Swaps in a nanobody designed against FliW

The target is the flagellar assembly factor FliW from Paenibacillus.

Target sequence: MIVQSTRFGEIDVSDEQLITFEAGIFGFETNRRYALLQLDNEDPTFHVLQSLSDADLAFVIAEPFLFEPAYEFELPKAISEQLEIKNEGDTQVFGIVSVRAKDNVTMNLKAPIILNKKRNKAAQIILESTNHPIRHSLIKGGA

Starting nanobody, numbered sequentially along the chain: DVQLVESGGGLVQPGGSLRLSCAASESAGLSPYMAWYRQGPGEQRELVAVINLDGITKYADSVKGRFTISRDNAKNMVYLLMSNLRPEDTAVYYCNRKLFGPWGQGTQVTVSS

Modelled complex:
């Protein structure tokens, strides 16, 4: 399948890279289908969700546990059922990364993306408990 | 029901090494994010290391360069190799499936000084 991206140009993606968000991503609810791409072939940390219908719409994402190893939450049963998760090993978690300046790179830890890798279904959820920030800095590692 | 069994703890001298093992029951398997935590006497449980399905690892600053987490998905095993142990590493060590399920009983590591 060929996908148009302002960042990457014309990309040939496999069916395994096509992800469906039935409710979309917050603020972009009409964009429901994305291609999951690796941002840099030499660094697997960051990925991109590229909209299939809007070449200008893409989200940089990464697994929050790699930046905040203590990050945890209980995955709601309703979300597991919505995403048809049958094997826990098929689940992957991402946070949306925002770059506002060279020294202002943040991840949204309050609203993670949950992906079922087997079904290629995803949802963005809001963690109602507590102290997960919307703008968790990625620049201040370790200190 | 998920069953995680930690083993490999014991008494060791400062500067010594231990290898901890975590066995998951075949019915549960490993989760995509596996971690080791530890809890010292009267302390809060703290993260030691995390590993994802792709083998990417992260460590608490206090153990970087000394501890190594690894996983064997075929055997449903997670390991923590601990080197150059210090008295402050004394704790009960737990492995955990970060999104799915309860804590096990842990394995005691005691570094005598």
């Amino acid at each position: 399948m060929i996908v148009q991206s302002t960042r990457f140009g014309e990309i040939d993606v496999s069916d395994e890279q096509l992800i469906t968000f039935e409710a979309g991503i917050f603020g972009f609810e009409t964009n429901r289908r994305y291609a999951l791409l690796q941002l840099d072939n030499e660094d697997p940390t960051f990925h991109v969700l590229q909209s299939l219908s809007d070449a200008d719409l893409a989200f940089v994402i990464a697994e929050p546990f790699l930046f905040e190893p203590a990050y945890e939450f209980e995955l709601p049963k309703a979300i597991s059922e919505q995403l048809e998760i049958k094997n826990e090993g098929d689940t992957q978690v991402f946070g949306i990364v925002s770059v506002r300046a060279k020294d202002n790179v943040t991840m949204n830890l309050k609203a993670p993306i949950i992906l079922n890798k087997k079904r290629n279904k995803a949802a963005q959820i809001i963690l109602e408990s507590t102290n997960h920030p919307i703008r968790h800095s990625l620049i201040k590692g370790g200190a | 029901d998920v069953q995680l069994v930690e083993s490999g703890g014991g008494l060791v001298q400062p500067g010594g090494s231990l290898r901890l093992s975590c066995a998951a029951s075949e019915s549960a398997g490993l989760s995509p994010y596996m971690a080791w935590y530890r809890q010292g006497p009267g302390e809060q449980r703290e993260l030691v290391a995390v590993i994802n399905l792709d083998g990417i690892t992260k460590y608490a600053d206090s153990v970087k360069g000394r501890f190594t987490i690894s996983r064997d998905n075929a055997k449903n095993m997670v390991y923590l190799l601990m080197s150059n142990l210090r008295p402050e590493d004394t704790a009960v060590y737990y492995c955990n499936r970060k999104l799915f399920g309860p804590w096990g009983q842990g394995t005691q590591v005691t570094v005598s000084s």

All structures here, and every gain, loss or lack of change, come from computation rather than measurement.

Q: In the nanobody's CDR1, Pro32 rests against the target's Glu88, Gly89 and Thr91. What does Pro32→His do?

A: Predicted affinity is higher, and this mutant becomes the running best. His32 hydrogen-bonds to the target's Glu63 and Lys117 and lies against Gln92. Histidine's ring can both donate and accept hydrogen bonds, which probably suits these charged neighbours better than proline's nonpolar ring.

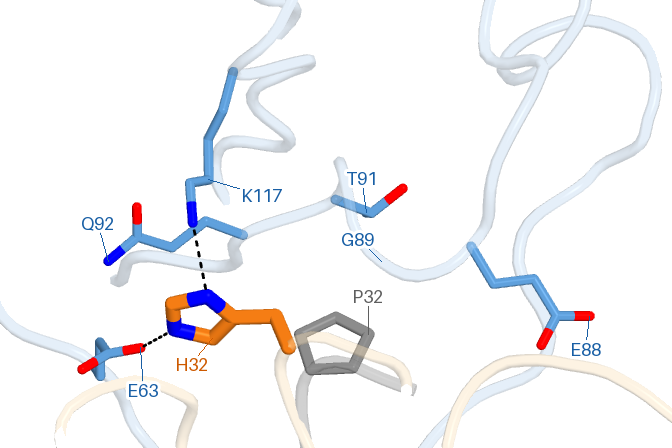
Pro32→His near target Glu63, Gln92 and Lys117, with the old side chain gray, the new one orange and target residues blue. In every panel, a dashed line is a polar contact in that particular model; the discussion ignores those that don't recur across predictions.

Q: Lys58 in CDR2 touches the target's Leu66 and Pro69 and hydrogen-bonds to the Leu66 backbone. How does Lys58→Arg fare?

A: Predicted binding is improved, and Arg58 is carried forward. It makes the same contacts as lysine, so these do not explain the gain. Its broad, flat guanidinium group may simply fit the surface better.

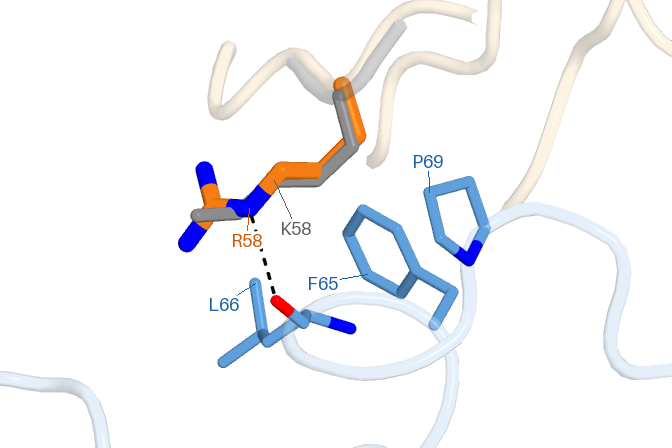
Lys58→Arg beside target Phe65, Leu66 and Pro69.

Q: In CDR3, Leu99 touches the target's Phe73, and Phe100 touches Glu88. What follows from Leu99→Gly/Phe100→Trp?

A: The modelled interface improves, and both swaps join the running best. Gly99 only grazes the target's Glu72, but Trp100 spreads across Phe73, Leu75, Glu88, Thr91 and Val93 and hydrogen-bonds to the Phe73 backbone. The binder's Lys98 also gains a salt bridge with Glu72. Glycine may let the loop seat the larger ring, though the two effects cannot be separated.

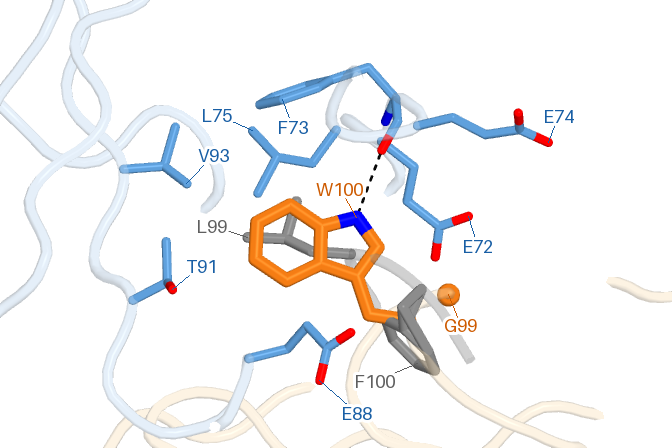
Leu99→Gly/Phe100→Trp with target Glu72, Phe73, Leu75, Glu88, Thr91 and Val93.

Q: Arg58 lies along the target's Phe65, Leu66 and Pro69. Lys98 hydrogen-bonds to the backbone of Pro69 and Tyr71 and pairs with Glu72. What about Arg58→Lys/Lys98→Arg?

A: Predicted affinity is much lower, so the running best stands. Lys58 keeps arginine's contacts, and Arg98 keeps the backbone bonds, but the Glu72 salt bridge disappears and the binder's Trp100 loses its hold on Phe73. The bulkier tip of Arg98 may unsettle CDR3, although undoing the earlier gain at 58 could also contribute.

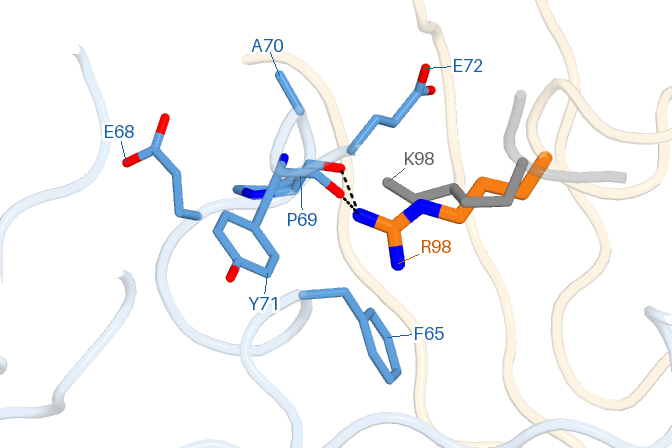
Lys98→Arg near target Pro69, Tyr71 and Glu72.

Q: In CDR2, Val50 touches the target's Phe65 and Pro69, while Asn52 touches Phe65 and hydrogen-bonds to Glu63. How does Val50→Met/Asn52→Leu compare?

A: Predicted binding is reduced, and neither swap is kept. Met50 retains valine's partners, while Leu52 touches Leu66 and cannot hydrogen-bond to Glu63. In the framework, Tyr37 loses the target's Glu72 and Leu47 loses Ala70. The missing polar bonds are a plausible cost, but either swap could have shifted the fit.

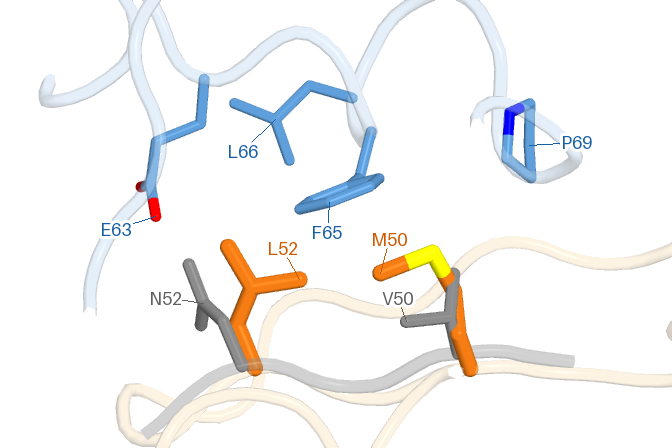
Val50→Met/Asn52→Leu with target Glu63, Phe65, Leu66 and Pro69.

Q: In CDR1, Ala28 brushes the target's Asn87. Tyr33 nestles among Glu63, Phe65, Gln92 and Val93, hydrogen-bonding to Glu63 and the Val93 backbone. What is the effect of Ala28→Asp/Tyr33→Leu?

A: The modelled interface deteriorates, and the mutant is set aside. Asp28 gains a salt bridge with the target's Lys118, but Leu33 reaches only Phe65. Losing tyrosine's ring and hydroxyl probably outweighs the new charge pair.

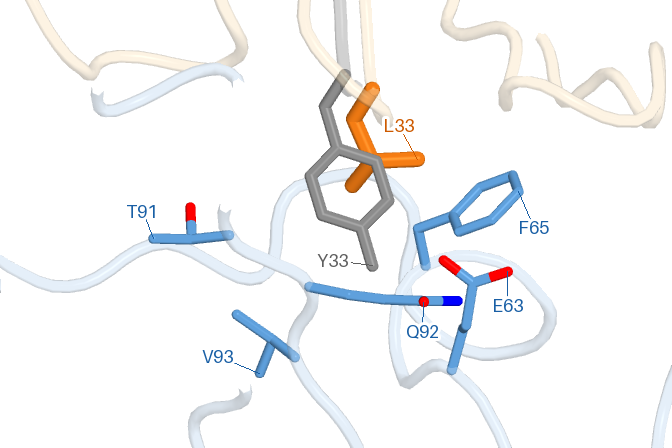
Tyr33→Leu among target Glu63, Phe65, Gln92 and Val93.

Q: Val50 sits against the target's Phe65 and Pro69, and Lys98 bonds to Pro69, Tyr71 and Glu72. What happens with Val50→Arg/Lys98→Arg?

A: Predicted binding is sharply reduced, and both swaps are dropped. No reliable bound structure emerges, so new contacts cannot be read. A long, charged residue at 50 would seem a poor match for a nonpolar patch. Arg98 also featured in an earlier large loss, but has not been tried alone.

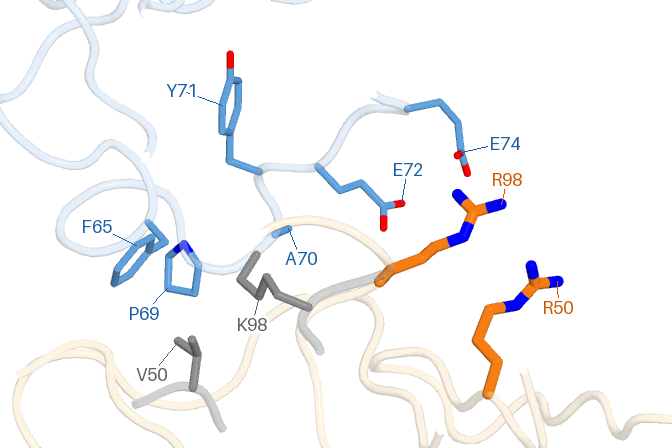
Val50→Arg/Lys98→Arg with target Phe65, Pro69, Tyr71 and Glu72.

Q: Tyr33 links the target's Glu63 and Val93 by hydrogen bonds and touches Phe65 and Gln92. How does Tyr33→His fare?

A: Predicted affinity is far lower, and tyrosine stays. The mutant's position on the target becomes uncertain. Histidine is aromatic and polar too, but is probably too short to make the same bonds. This single swap shows how much the modelled interface depends on Tyr33.

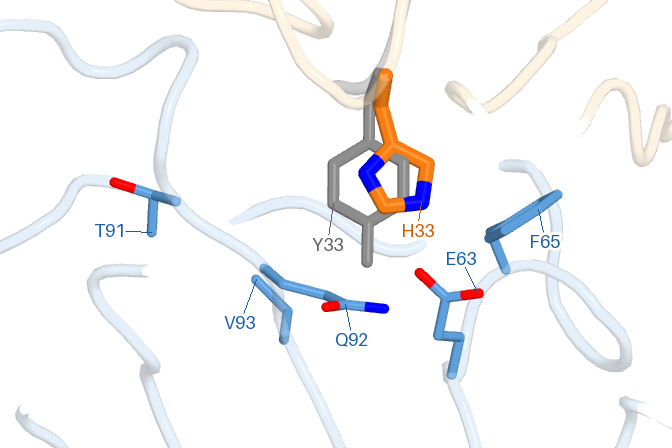
Tyr33→His laid onto the earlier design's pose, with target Glu63, Phe65, Gln92 and Val93.

Q: His32 hydrogen-bonds to the target's Glu63 and Lys117 and, backbone to backbone, to Gly89. Tyr33 bonds to Glu63 and Val93. What does His32→Arg/Tyr33→His do?

A: The modelled interface deteriorates severely, leaving no dependable placement, and the running best holds. His33 alone already causes a large loss, so little can be learned about Arg32.

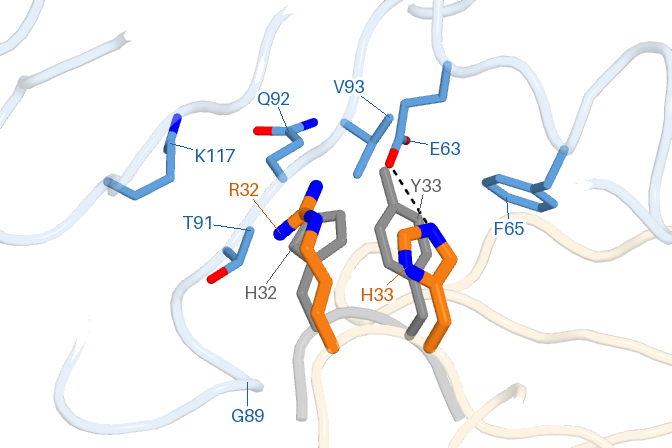
His32→Arg/Tyr33→His near target Glu63, Gly89, Val93 and Lys117.

Q: Tyr33 contacts the target's Glu63, Phe65, Gln92 and Val93, and Arg58 contacts Phe65, Leu66 and Pro69. What follows from Tyr33→Pro/Arg58→Tyr?

A: Predicted binding is greatly reduced, and the mutant is discarded. Its bound arrangement is too uncertain to interpret. Proline lacks tyrosine's reach and hydroxyl, which could account for the loss, but the share due to Tyr58 is unknown.

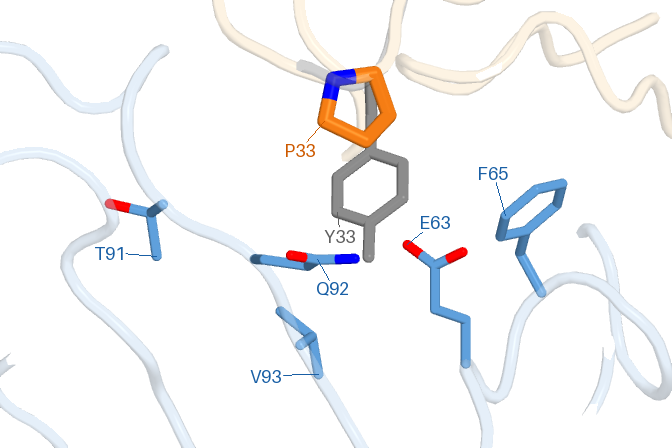
Tyr33→Pro laid onto the earlier design's pose, with target Glu63, Phe65, Gln92 and Val93.

Q: Leu53 in CDR2 only skims the target's Lys117. How does Leu53→Phe compare?

A: Predicted binding is essentially unchanged, so the running best keeps leucine. Phe53 makes equally faint contact. Extra nonpolar bulk apparently offers little beside this charged residue.

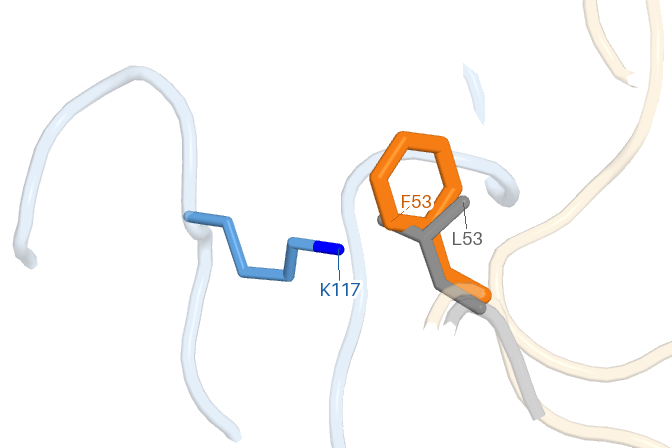
Leu53→Phe beside target Lys117.

Q: Ser31 in CDR1 touches the target's Gly89, and Leu53 skims Lys117. What about Ser31→Gly/Leu53→Asp?

A: Predicted affinity is higher, making this the new running best. Asp53 forms a salt bridge with Lys117, while Gly31 has little contact with Gly89. In CDR3, the Gly101 backbone gains a hydrogen bond to the target's Glu88, though Trp100 loses touch with Leu75. The charge pair is an appealing explanation, but Gly31 may help too.

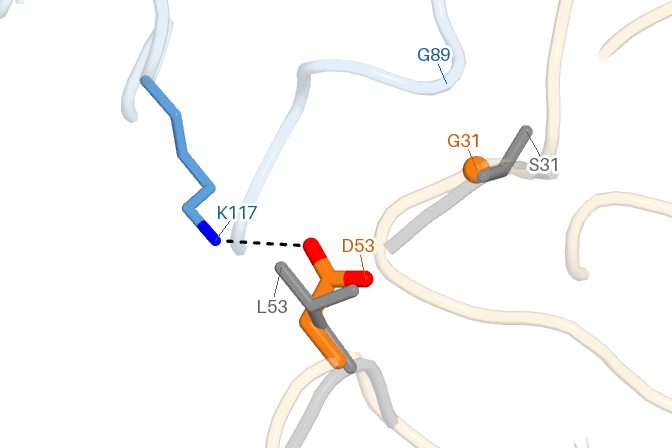
Ser31→Gly/Leu53→Asp with target Gly89 and Lys117.

Q: His32 bonds to the target's Glu63, Gly89 and Lys117. Trp100 covers Phe73, Glu88, Thr91 and Val93. What happens with His32→Lys/Trp100→Pro?

A: Predicted affinity is much lower, and neither swap survives. No trustworthy complex is obtained. Lys32 might repel the target's Lys117, and proline could not fill tryptophan's space, so either or both may be responsible.

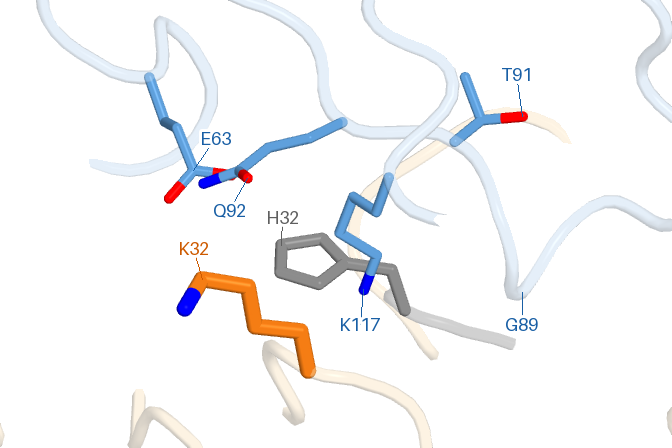
His32→Lys near target Glu63, Gly89, Gln92 and Lys117.

Q: Gly99 in CDR3 has just a glancing contact with the target's Glu72. What is the effect of Gly99→Ile?

A: The modelled interface deteriorates markedly, and glycine is retained. Ile99 gains contact with the target's Phe73 and a backbone hydrogen bond with Leu75, and the binder's Arg97 pairs with Glu88. However, His32 loses its Gly89 bond and some contact with Lys117, and Ile56 leaves Phe65. The branched side chain may reshape the loop and pull the binder out of its better fit, so local gains can mislead.

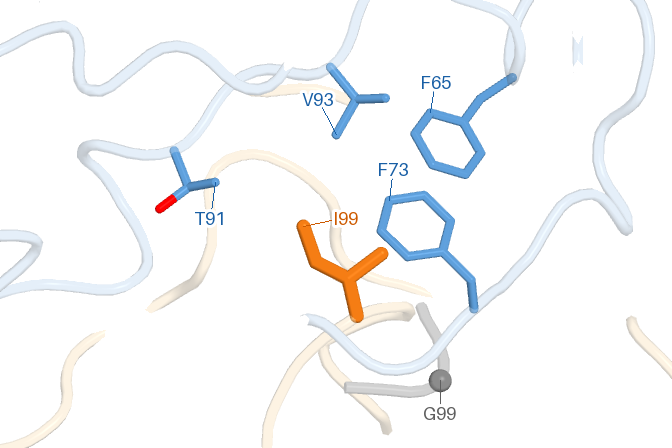
Gly99→Ile with the old binder laid onto the new pose, near target Phe65, Phe73, Thr91 and Val93.

Q: Arg97 in CDR3 lightly brushes the target's Gly89. How does Arg97→Thr fare?

A: Predicted binding stays about the same, and the swap is not adopted. Thr97 has no consistent target contact. The binder's Trp100 regains Leu75, while Gly101 loses its bond to Glu88. The side chain at 97 seems to matter little in this arrangement.

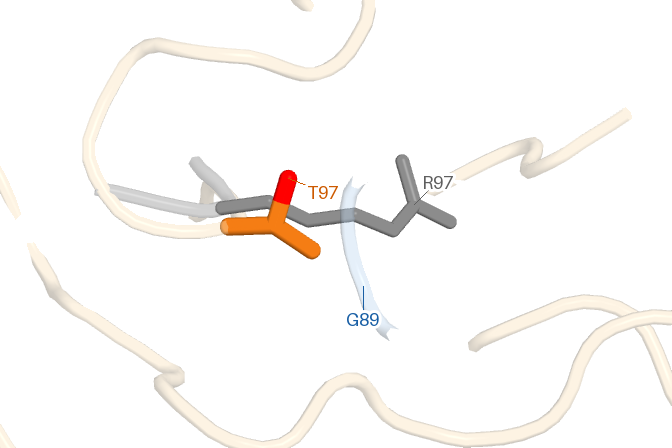
Arg97→Thr near target Gly89.

The best design overall carries Ser31→Gly/Pro32→His/Leu53→Asp/Lys58→Arg/Leu99→Gly/Phe100→Trp. Its predicted affinity is far higher than the starting nanobody's, and its interface is modelled with confidence.

Final sequence: DVQLVESGGGLVQPGGSLRLSCAASESAGLGHYMAWYRQGPGEQRELVAVINDDGITRYADSVKGRFTISRDNAKNMVYLLMSNLRPEDTAVYYCNRKGWGPWGQGTQVTVSS

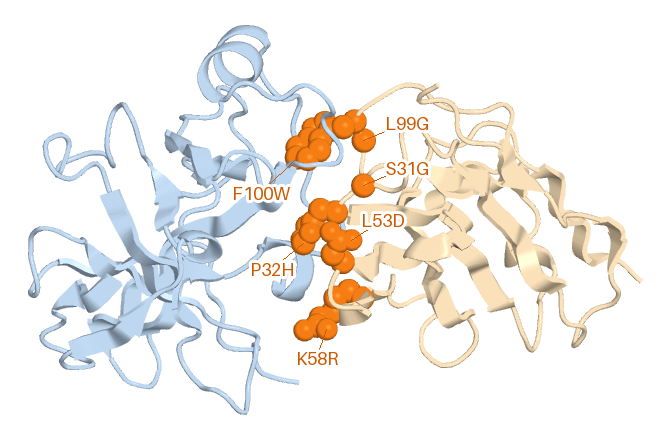
The whole final complex, with the target pale blue, the binder pale orange and side chains that differ from the start as orange spheres.

Against FliW, the predictions favor a polar group of binder residues around the target's Glu63 and Lys117. Tyr33 has the clearest support, supplying a long aromatic side chain that can hydrogen-bond. Beside it, His32 bonds to both charged residues, Asn52 to Glu63, and acidic Asp53 to Lys117. The target's nonpolar Phe65, Leu66 and Pro69 are covered by the binder's Val50, Ile56 and Arg58, with arginine preferred to lysine at 58. In CDR3, the favored combination is Lys98 facing the target's Glu72, a compact glycine at 99, and a broad Trp100 over Phe73, Thr91 and Val93.

The predictions argue most directly against shortening Tyr33 or putting isoleucine at 99. Arginine at 98, longer residues at 50, leucine at 52 and replacements for His32 or Trp100 also warrant caution, though these appear only in paired swaps.